The binder covers a largely helical surface of an archaeal NifU C-terminal domain-containing protein, annotated as part of the NIF system for FeS cluster assembly. The surface mixes nonpolar and acidic side chains, and the binder, a 63-residue miniprotein, meets it with two helices. All structures and outcomes described here are computed predictions, plausible but untested by experiment.

Target sequence: MEPVKTDDDELAKIYGSQIENQMRIEAQRRISENHDEEELGRLRALSLISLIEANHPDVIPALMARLGPVRAALDGHGGGLILSSWELSDGTGNRNALSLVIDLDGACVSCGAAPGTLKGIQDDLLMDEEVGRIRFSASMLEWFDEIQKEFVLKFGGVTFI

Starting binder: EEEEEEEEELEELEEEAKILAARIKKMLKKLKENGNFPSFFDLMFLYKVYKYLRKKIKKRKKQ

This is the structural model for those sequences.
């Protein structure tokens, strides 16, 4: 006789907070292992607006340096951010003036990690005082199956353009 | 005819949910054994999608 217990109950028990904490620790370890902390510090100190206006080669490195645990996921898939477009708002100085449209390297999208990383990317980049808005390229939706697309559009907490 | 189509749709959703649950269980087992970090973000996303799918199924059964 099979147990009456549902998959929902089983998954909830297995998924517990211990796994989330373990993954946070592992993400930090991988970032430290793969990236020079002095270089990360340098990149985080740069003005994104200044880099973008100069079309500086450090634009993407500086964006990547601002990512937290989600960086480890992008590193693990061998991918990174693509800056699809940007614009600056008028008359507010540099605070929240930068609006970015982000895309991901095709390697990240093809491995199935991309839908799970978008909110984290948005949240991490919005921590920079110059960044006022993060949106994602609508082309990214091509990689989601139908239920994933439906969910991310309704509850993903991100905007596609 | 409509009742038959609705029953088939519900069966498809139930099958999708079973497949997704099995995938998540495999990922959890692998994660516990290997500590493979890239799958954590996938796991979080897919678990949320699973919960959404179960909610849809439950709503359809109340019809």
């Amino acid at each position: 006789m099979e147990p009456v217990k549902t998959d929902d109950d089983e998954l909830a028990k297995i998924y517990g907070s211990q796994i989330e904490n373990q993954m946070r620790i592992e993400a930090q370890r991988r970032i430290s292992e793969n990236h020079d902390e002095e270089e990360l510090g340098r990149l985080r100190a740069l003005s994104l607006i200044s880099l973008i206006e100069a079309n500086h080669p450090d634009v993407i490195p500086a964006l990547m340096a601002r990512l937290g645990p989600v960086r480890a996921a992008l590193d693990g898939h061998g991918g990174g951010l693509i800056l699809s477009s940007w614009e600056l708002s008028d008359g507010t100085g540099n605070r929240n003036a930068l609006s970015l449209v982000i895309d991901l390297d095709g390697a990240c999208v093809s491995c199935g990690a991309a839908p799970g990383t978008l909110k984290g990317i948005q949240d991490d980049l919005l921590m920079d005082e110059e960044v006022g808005r993060i949106r994602f390229s609508a082309s990214m939706l091509e990689w989601f199956d139908e239920i994933q697309k439906e969910f991310v559009l309704k509850f993903g907490g991100v905007t596609f353009i | 005819e409509e009742e038959e189509e609705e029953e088939e749709e519900l069966e498809e959703l139930e099958e999708e949910a079973k497949i997704l649950a099995a995938r998540i269980k495999k990922m959890l087992k692998k994660l516990k054994e290997n500590g493979n970090f890239p799958s954590f973000f996938d796991l979080m996303f897919l678990y949320k999608v699973y919960k959404y799918l179960r909610k849809k199924i439950k709503k359809r059964k109340k019809q």

The opening round changes binder lysine 25 to arginine and valine 49 to threonine. Lys25 forms salt bridges with target Asp7 and Glu10, while Val49 lies against target Ile147 and Phe151. With these substitutions in place, predicted binding is far weaker than for the starting design. No reliable pose emerges. Arginine keeps the charge, so threonine's hydroxyl in a nonpolar site is a plausible, though unisolated, cause.

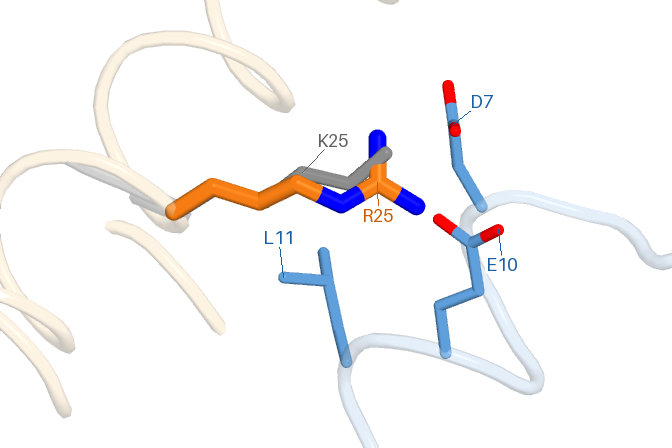
Lysine 25 to arginine, overlaid on the earlier pose near Asp7, Glu10 and Leu11, with the old side chain gray, the new one orange and target residues blue. The close-ups each come from a single predicted structure, whose polar contacts are dashed; the description keeps to bonds found in a majority of the models.

The second round changes lysine 25 to methionine and leucine 31, which grazes target Ile19, to arginine. The pair is predicted to fall far short of the starting design. The binder's placement becomes uncertain, perhaps because methionine cannot form the lysine's salt bridges.

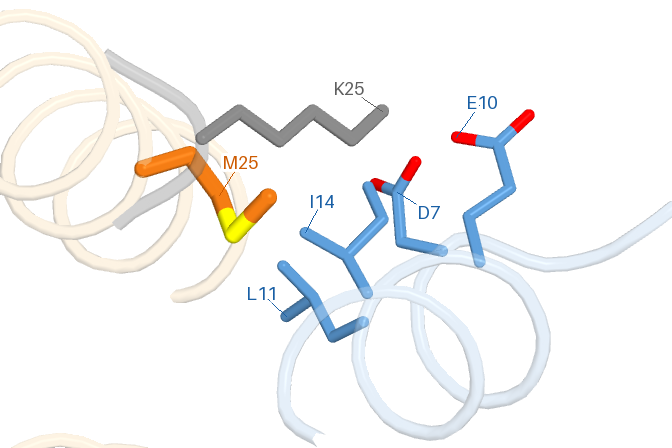
Lysine 25 to methionine, overlaid on the earlier pose near target Asp7, Glu10, Leu11 and Ile14.

Next come phenylalanine 37 to arginine and lysine 56 to glutamine. Phe37 rests on a target patch including Met23, Ala27, Ala72 and Ala73, and Lys56 pairs with target Glu150. Swap these in and the design ends up a weaker predicted binder, without a dependable pose. Charging a largely nonpolar contact and removing a salt bridge could each contribute.

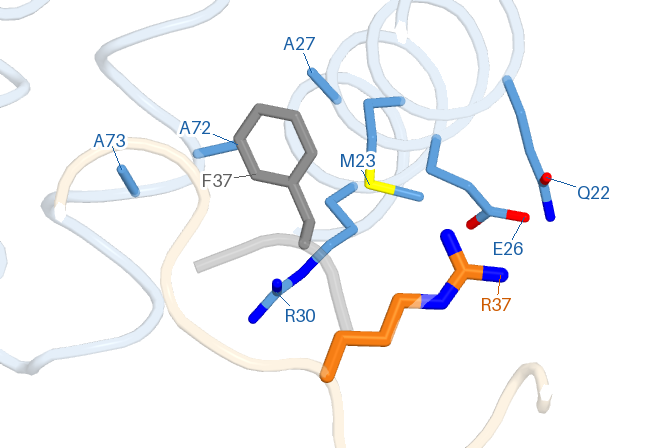
Phenylalanine 37 to arginine, overlaid on the earlier pose near target Met23, Glu26, Ala27 and Arg30.

Round four changes methionine 44, which touches target Tyr15, to proline, and tyrosine 50 to isoleucine. Tyr50 contacts target Leu11 and hydrogen-bonds to the Asp8 backbone. Predicted binding under these substitutions is impaired, and the pose is unresolved. Proline probably disturbs the second helix, and isoleucine has no hydroxyl to offer.

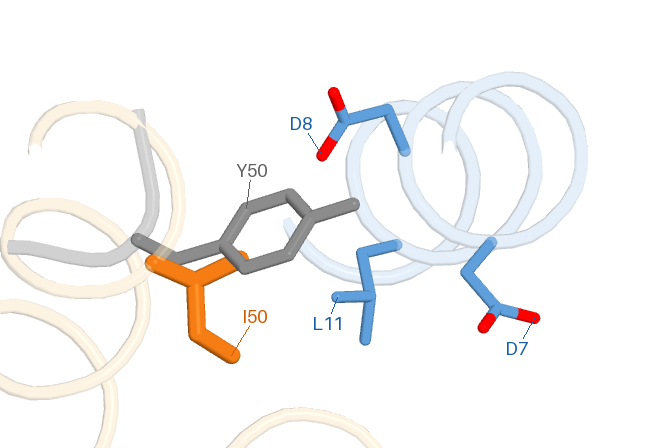
Tyrosine 50 to isoleucine, with target Asp7, Asp8 and Leu11.

Round five changes aspartate 42 to lysine, phenylalanine 45 to alanine and leucine 46 to phenylalanine. Phe45 sits among target Pro115, Gln148 and Phe151, whereas Asp42 only skirts target Cys111 and Gly112, and Leu46 skirts Gln148. With all three in place, expected binding is much weaker and no clear pose remains. Removing the Phe45 ring may leave a cavity.

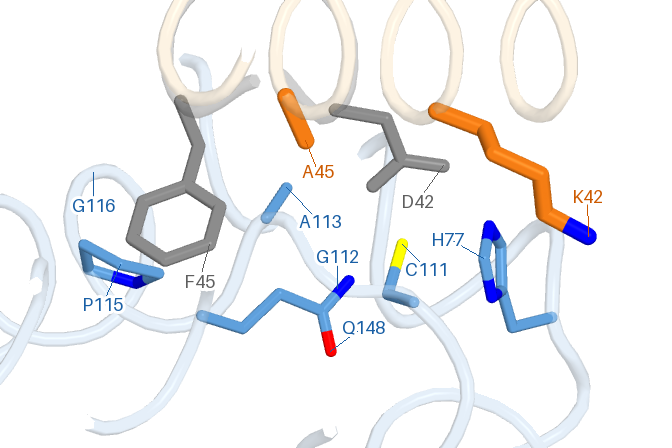
Phenylalanine 45 to alanine and aspartate 42 to lysine, with target Cys111, Gly112, Pro115 and Gln148.

Round six combines phenylalanine 37 to valine, at the target's Met23 patch, with leucine 43 to glutamate, beside target Tyr15. This set is predicted to underperform the starting design badly, and its placement is unclear. Valine may be too short for the patch, while glutamate brings charge to a nonpolar contact.

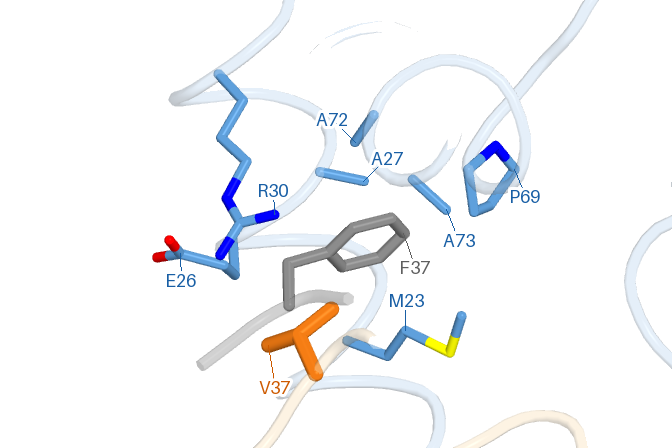
Phenylalanine 37 to valine, with target Met23, Ala27, Ala72 and Ala73.

Round seven changes leucine 43 to isoleucine and tyrosine 52 to arginine. Tyr52 lies on target Ile147, Phe151 and Phe155 and hydrogen-bonds to Glu150 and Lys154. These give a weaker predicted binder with no trustworthy pose. Arginine probably replaces the ring poorly, especially beside the positive target Lys154.

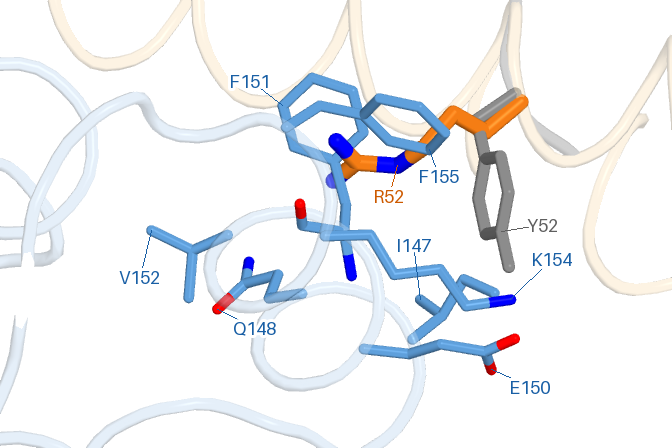
Tyrosine 52 to arginine, overlaid on the earlier pose near target Glu150, Phe151, Lys154 and Phe155.

Round eight pairs leucine 43 to isoleucine with lysine 56 to leucine, replacing the partners of target Tyr15 and Glu150. Modelled binding is impaired and the pose uncertain, so the starting design remains the best so far. A salt bridge is forfeited, and isoleucine's branching near the backbone may also fit poorly.

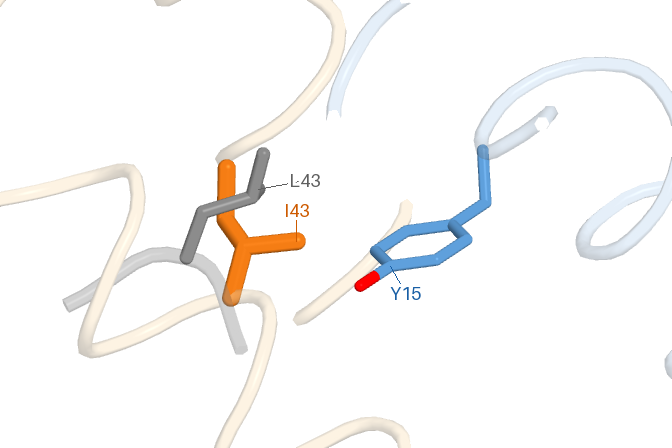
Leucine 43 to isoleucine, with target Tyr15.

Round nine changes glutamate 12, which has no lasting target contact, to arginine, and leucine 43, still against target Tyr15, to tyrosine. With these in place, predicted binding is stronger, and both are carried forward. Tyr43 hydrogen-bonds to the backbone of target Ala12, which may explain the gain. Arg12 finds no stable partner but could suit the acidic target electrostatically. The first helix meanwhile loses contacts with target Asp7 and Leu11.

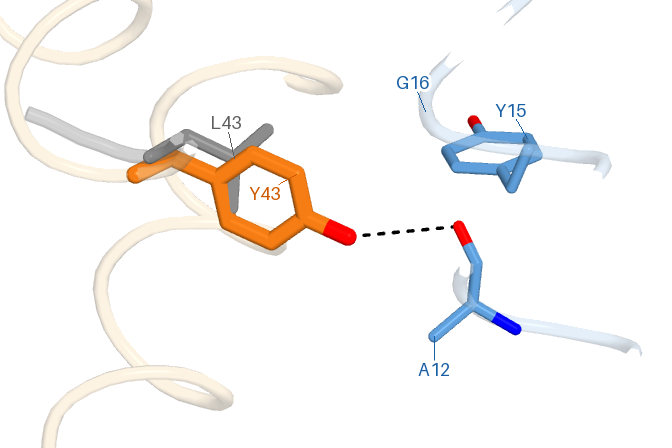
Leucine 43 to tyrosine, with target Ala12, Tyr15 and Gly16.

Round ten changes phenylalanine 37 to glutamate and phenylalanine 45 to tyrosine. The former touches target Met23, Ala27, Pro69 and Ala72, the latter Pro115, Gly116 and Phe151 among others. The pair is predicted to trail the best design so far by a wide margin, with no credible pose. Both put polar groups into mostly nonpolar surroundings, where shedding water is likely costly.

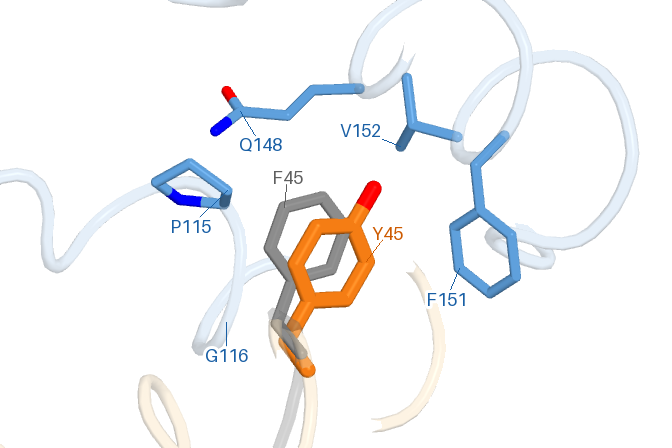
Phenylalanine 45 to tyrosine, overlaid on the earlier pose near target Pro115, Gly116, Gln148 and Phe151.

Round eleven changes glutamate 16, which brushes target Ile147, to leucine, and phenylalanine 45, between target Pro115 and Phe151, to leucine. Swap these in and the design becomes a far weaker predicted binder that cannot be placed reliably. Leucine is nonpolar, so the site around position 45 may also require a flat ring.

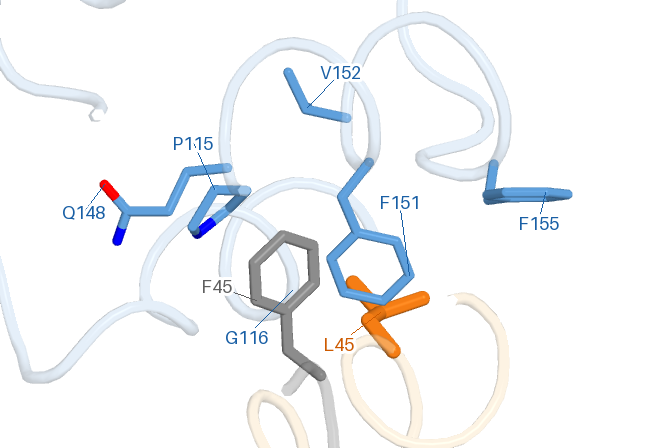
Phenylalanine 45 to leucine, with target Pro115, Gln148, Phe151 and Val152.

Round twelve changes phenylalanine 41 to threonine and lysine 56, the partner of target Glu150, to arginine. Phe41 contacts target Pro69, Val70, Ala73, Gly116 and Thr117. Predicted binding is impaired. The pose shifts, restoring first-helix contacts with target Asp7 and Leu11, and Arg56 keeps the salt bridge. Thr41, however, scarcely reaches the target, making lost packing the likelier cause.

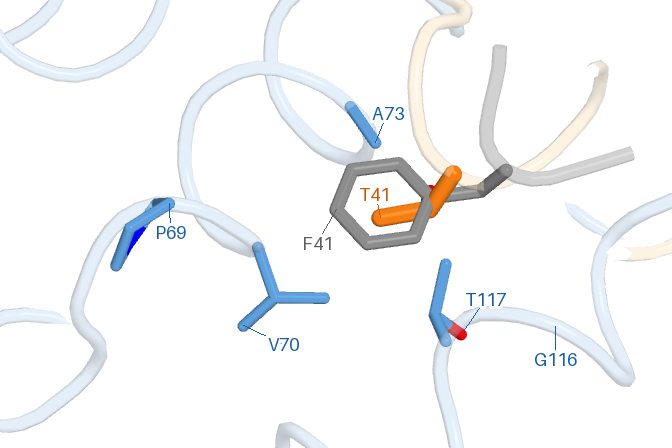
Phenylalanine 41 to threonine, with target Pro69, Val70, Ala73 and Thr117.

Round thirteen changes phenylalanine 37, on the target's Met23 patch, to methionine, and aspartate 42, marginally touching the target's Cys111 to Gly116 stretch, to glutamate. With both in place, predicted binding is stronger, giving a new best design so far. Met37 contacts target Met23, Glu26, Ala27 and Ala72, and Glu42 settles against Gly112. The binder shifts and regains its first-helix contacts with target Asp7 and Leu11. Methionine's flexibility and glutamate's extra reach may both help.

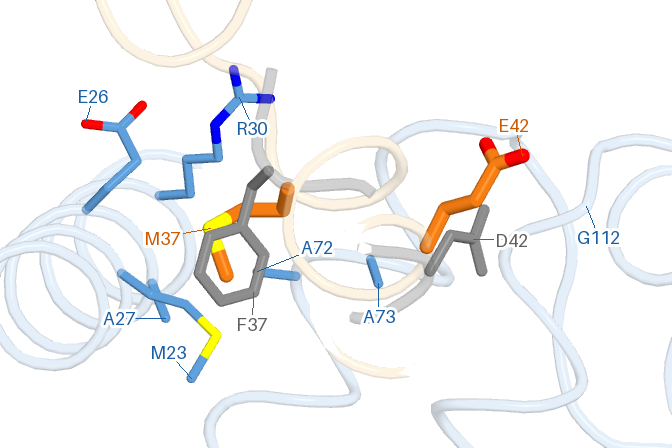
Phenylalanine 37 to methionine and aspartate 42 to glutamate, with target Met23, Ala27, Ala72 and Gly112.

Round fourteen changes proline 38, against target Ala73, Gly76 and His77, to alanine, and leucine 46, at the fringe of target Gln148, to asparagine. The pair is predicted to outperform the best design so far and is retained. Ala38 keeps only the Ala73 contact, while Asn46 hydrogen-bonds to Gln148. Matching one amide with another plausibly outweighs the lost packing.

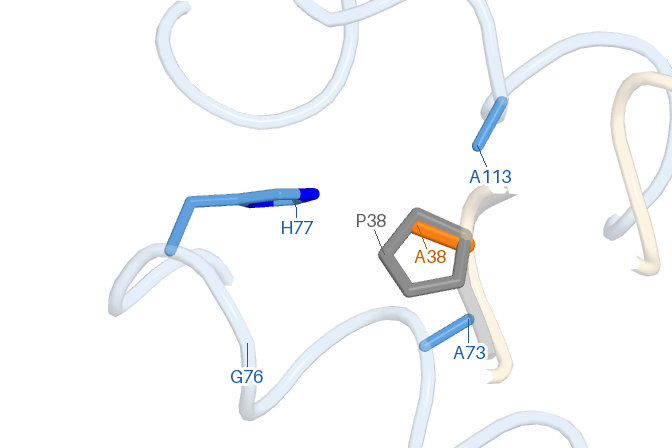
Proline 38 to alanine, with target Ala73, Gly76, His77 and Ala113.

Round fifteen changes lysine 25 to tyrosine, phenylalanine 45 to serine and leucine 53 to phenylalanine. The old residues respectively engage target Asp7 and Glu10, the site around Phe151, and Ile147. These yield a much weaker predicted binder with an undetermined pose. Losing both the salt bridges and the Phe45 ring is a likely reason.

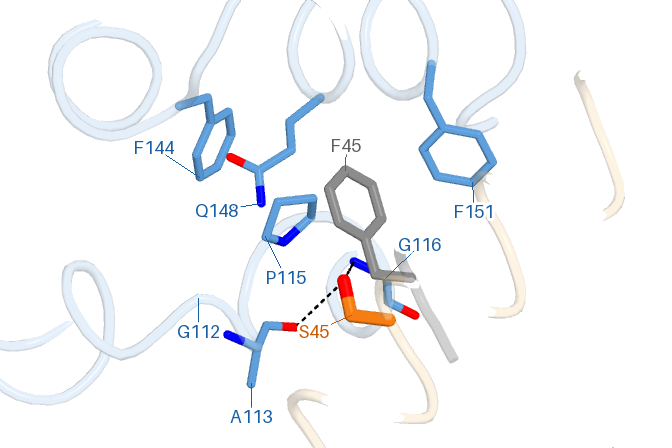
Phenylalanine 45 to serine, with target Pro115, Phe144, Gln148 and Phe151.

Round sixteen changes alanine 38, touching target Ala73, to leucine, and valine 49, against target Ile147, Gln148 and Phe151, to lysine. Expected binding is severely impaired, and no convincing pose appears. Leucine may crowd its site, and lysine would place a charge against nonpolar side chains.

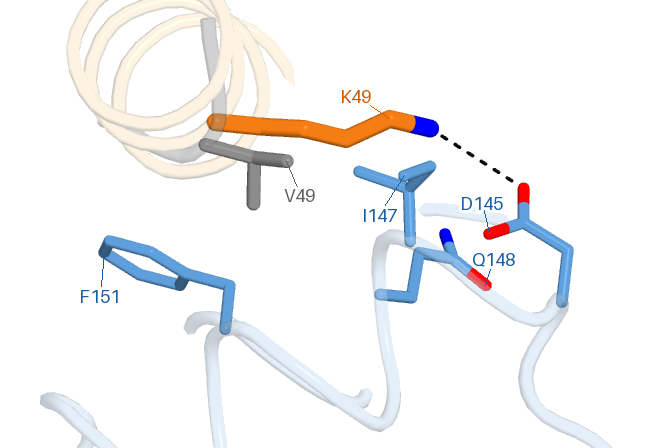
Valine 49 to lysine, with target Asp145, Ile147, Gln148 and Phe151.

Round seventeen changes glutamate 16 to lysine, phenylalanine 41 to tyrosine and tyrosine 47 to isoleucine. Glu16 touches target Ile147, Phe41 the patch around Val70, and Tyr47 target Leu11 and Tyr15. With these in place, predicted binding is stronger, and all three are kept. Lys16 and binder Arg12 now form salt bridges with target Glu146. Tyr41 still packs while hydrogen-bonding to the Val70 backbone, and Ile47 retains Tyr15. The added polar contacts probably account for the gain, though no substitution is isolated.

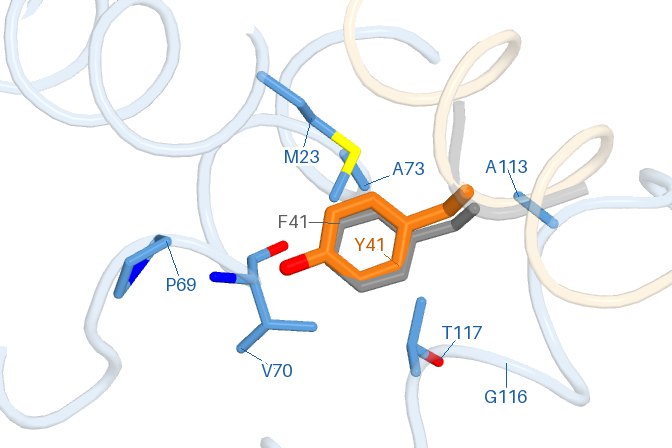
Phenylalanine 41 to tyrosine, with target Pro69, Val70, Ala73 and Thr117.

Round eighteen changes glycine 35 to glutamate, tyrosine 43 to isoleucine and valine 49 to phenylalanine. Gly35, in the binder's loop, grazes target Arg30, Tyr43 now rests on target Ile14, and Val49 adjoins target Phe151. The set is predicted to fall far below the best design so far, leaving the pose in doubt. Phenylalanine may overfill the valine's space, although a stiffer loop or the lost tyrosine could also matter.

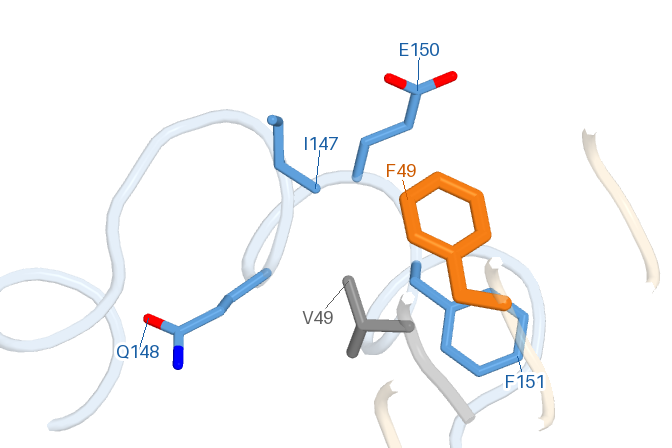
Valine 49 to phenylalanine, with target Ile147, Gln148, Glu150 and Phe151.

Round nineteen changes glutamate 15, which makes no persistent target contact, to arginine, and tyrosine 52, hydrogen-bonded to target Glu150 and Lys154, to phenylalanine. Swap these in and predicted binding stays about the same, so neither is adopted. Arg15 finds no partner. Phe52 loses the hydrogen bonds but lies on target Ile147, Glu150, Phe151 and Phe155, suggesting that the ring matters more than the hydroxyl.

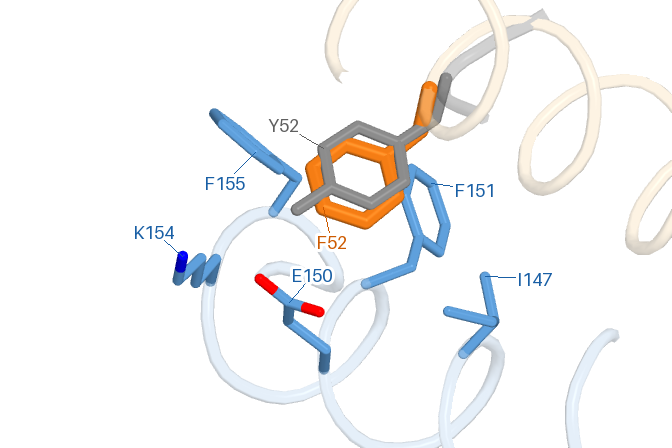
Tyrosine 52 to phenylalanine, with target Ile147, Glu150, Phe151, Lys154 and Phe155.

The best design overall comes from round seventeen and also carries the substitutions of rounds nine, thirteen and fourteen. It is predicted to bind far better than the starting design, through a confidently modelled interface.

Final binder: EEEEEEEEELERLEEKAKILAARIKKMLKKLKENGNMASFYEYMFNIKVYKYLRKKIKKRKKQ

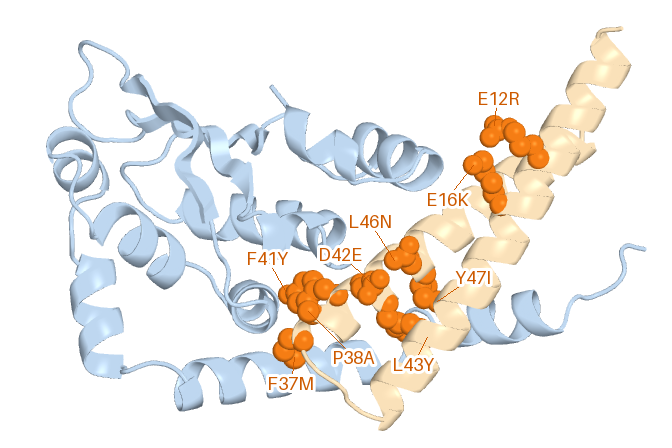
The final complex, with the target pale blue, the binder pale orange and side chains that differ from the start as orange spheres.

Because substitutions are always made in groups, the preferences at single positions are inferences. The predictions favor a second helix that presents phenylalanine at 45 and valine at 49 to the target's Phe151 region, with an aromatic ring at 52 alongside. They also favor a long, uncharged residue such as methionine at 37 against target Met23, tyrosine at 41 to reach the Val70 backbone, and tyrosines at 43 and 50 near Ile14 and Asp8. Around this core, they favor a small residue at 38, glutamate at 42, asparagine at 46 for target Gln148, and positive side chains facing target acids: 12 and 16 toward Glu146, 25 toward Asp7 and Glu10, and 56 toward Glu150. They disfavor replacing Phe45 or Val49, placing a charge or a short side chain at 37, shrinking 41, putting isoleucine or glutamate at 43, neutralizing 25 or 56, and introducing proline midway along the second helix.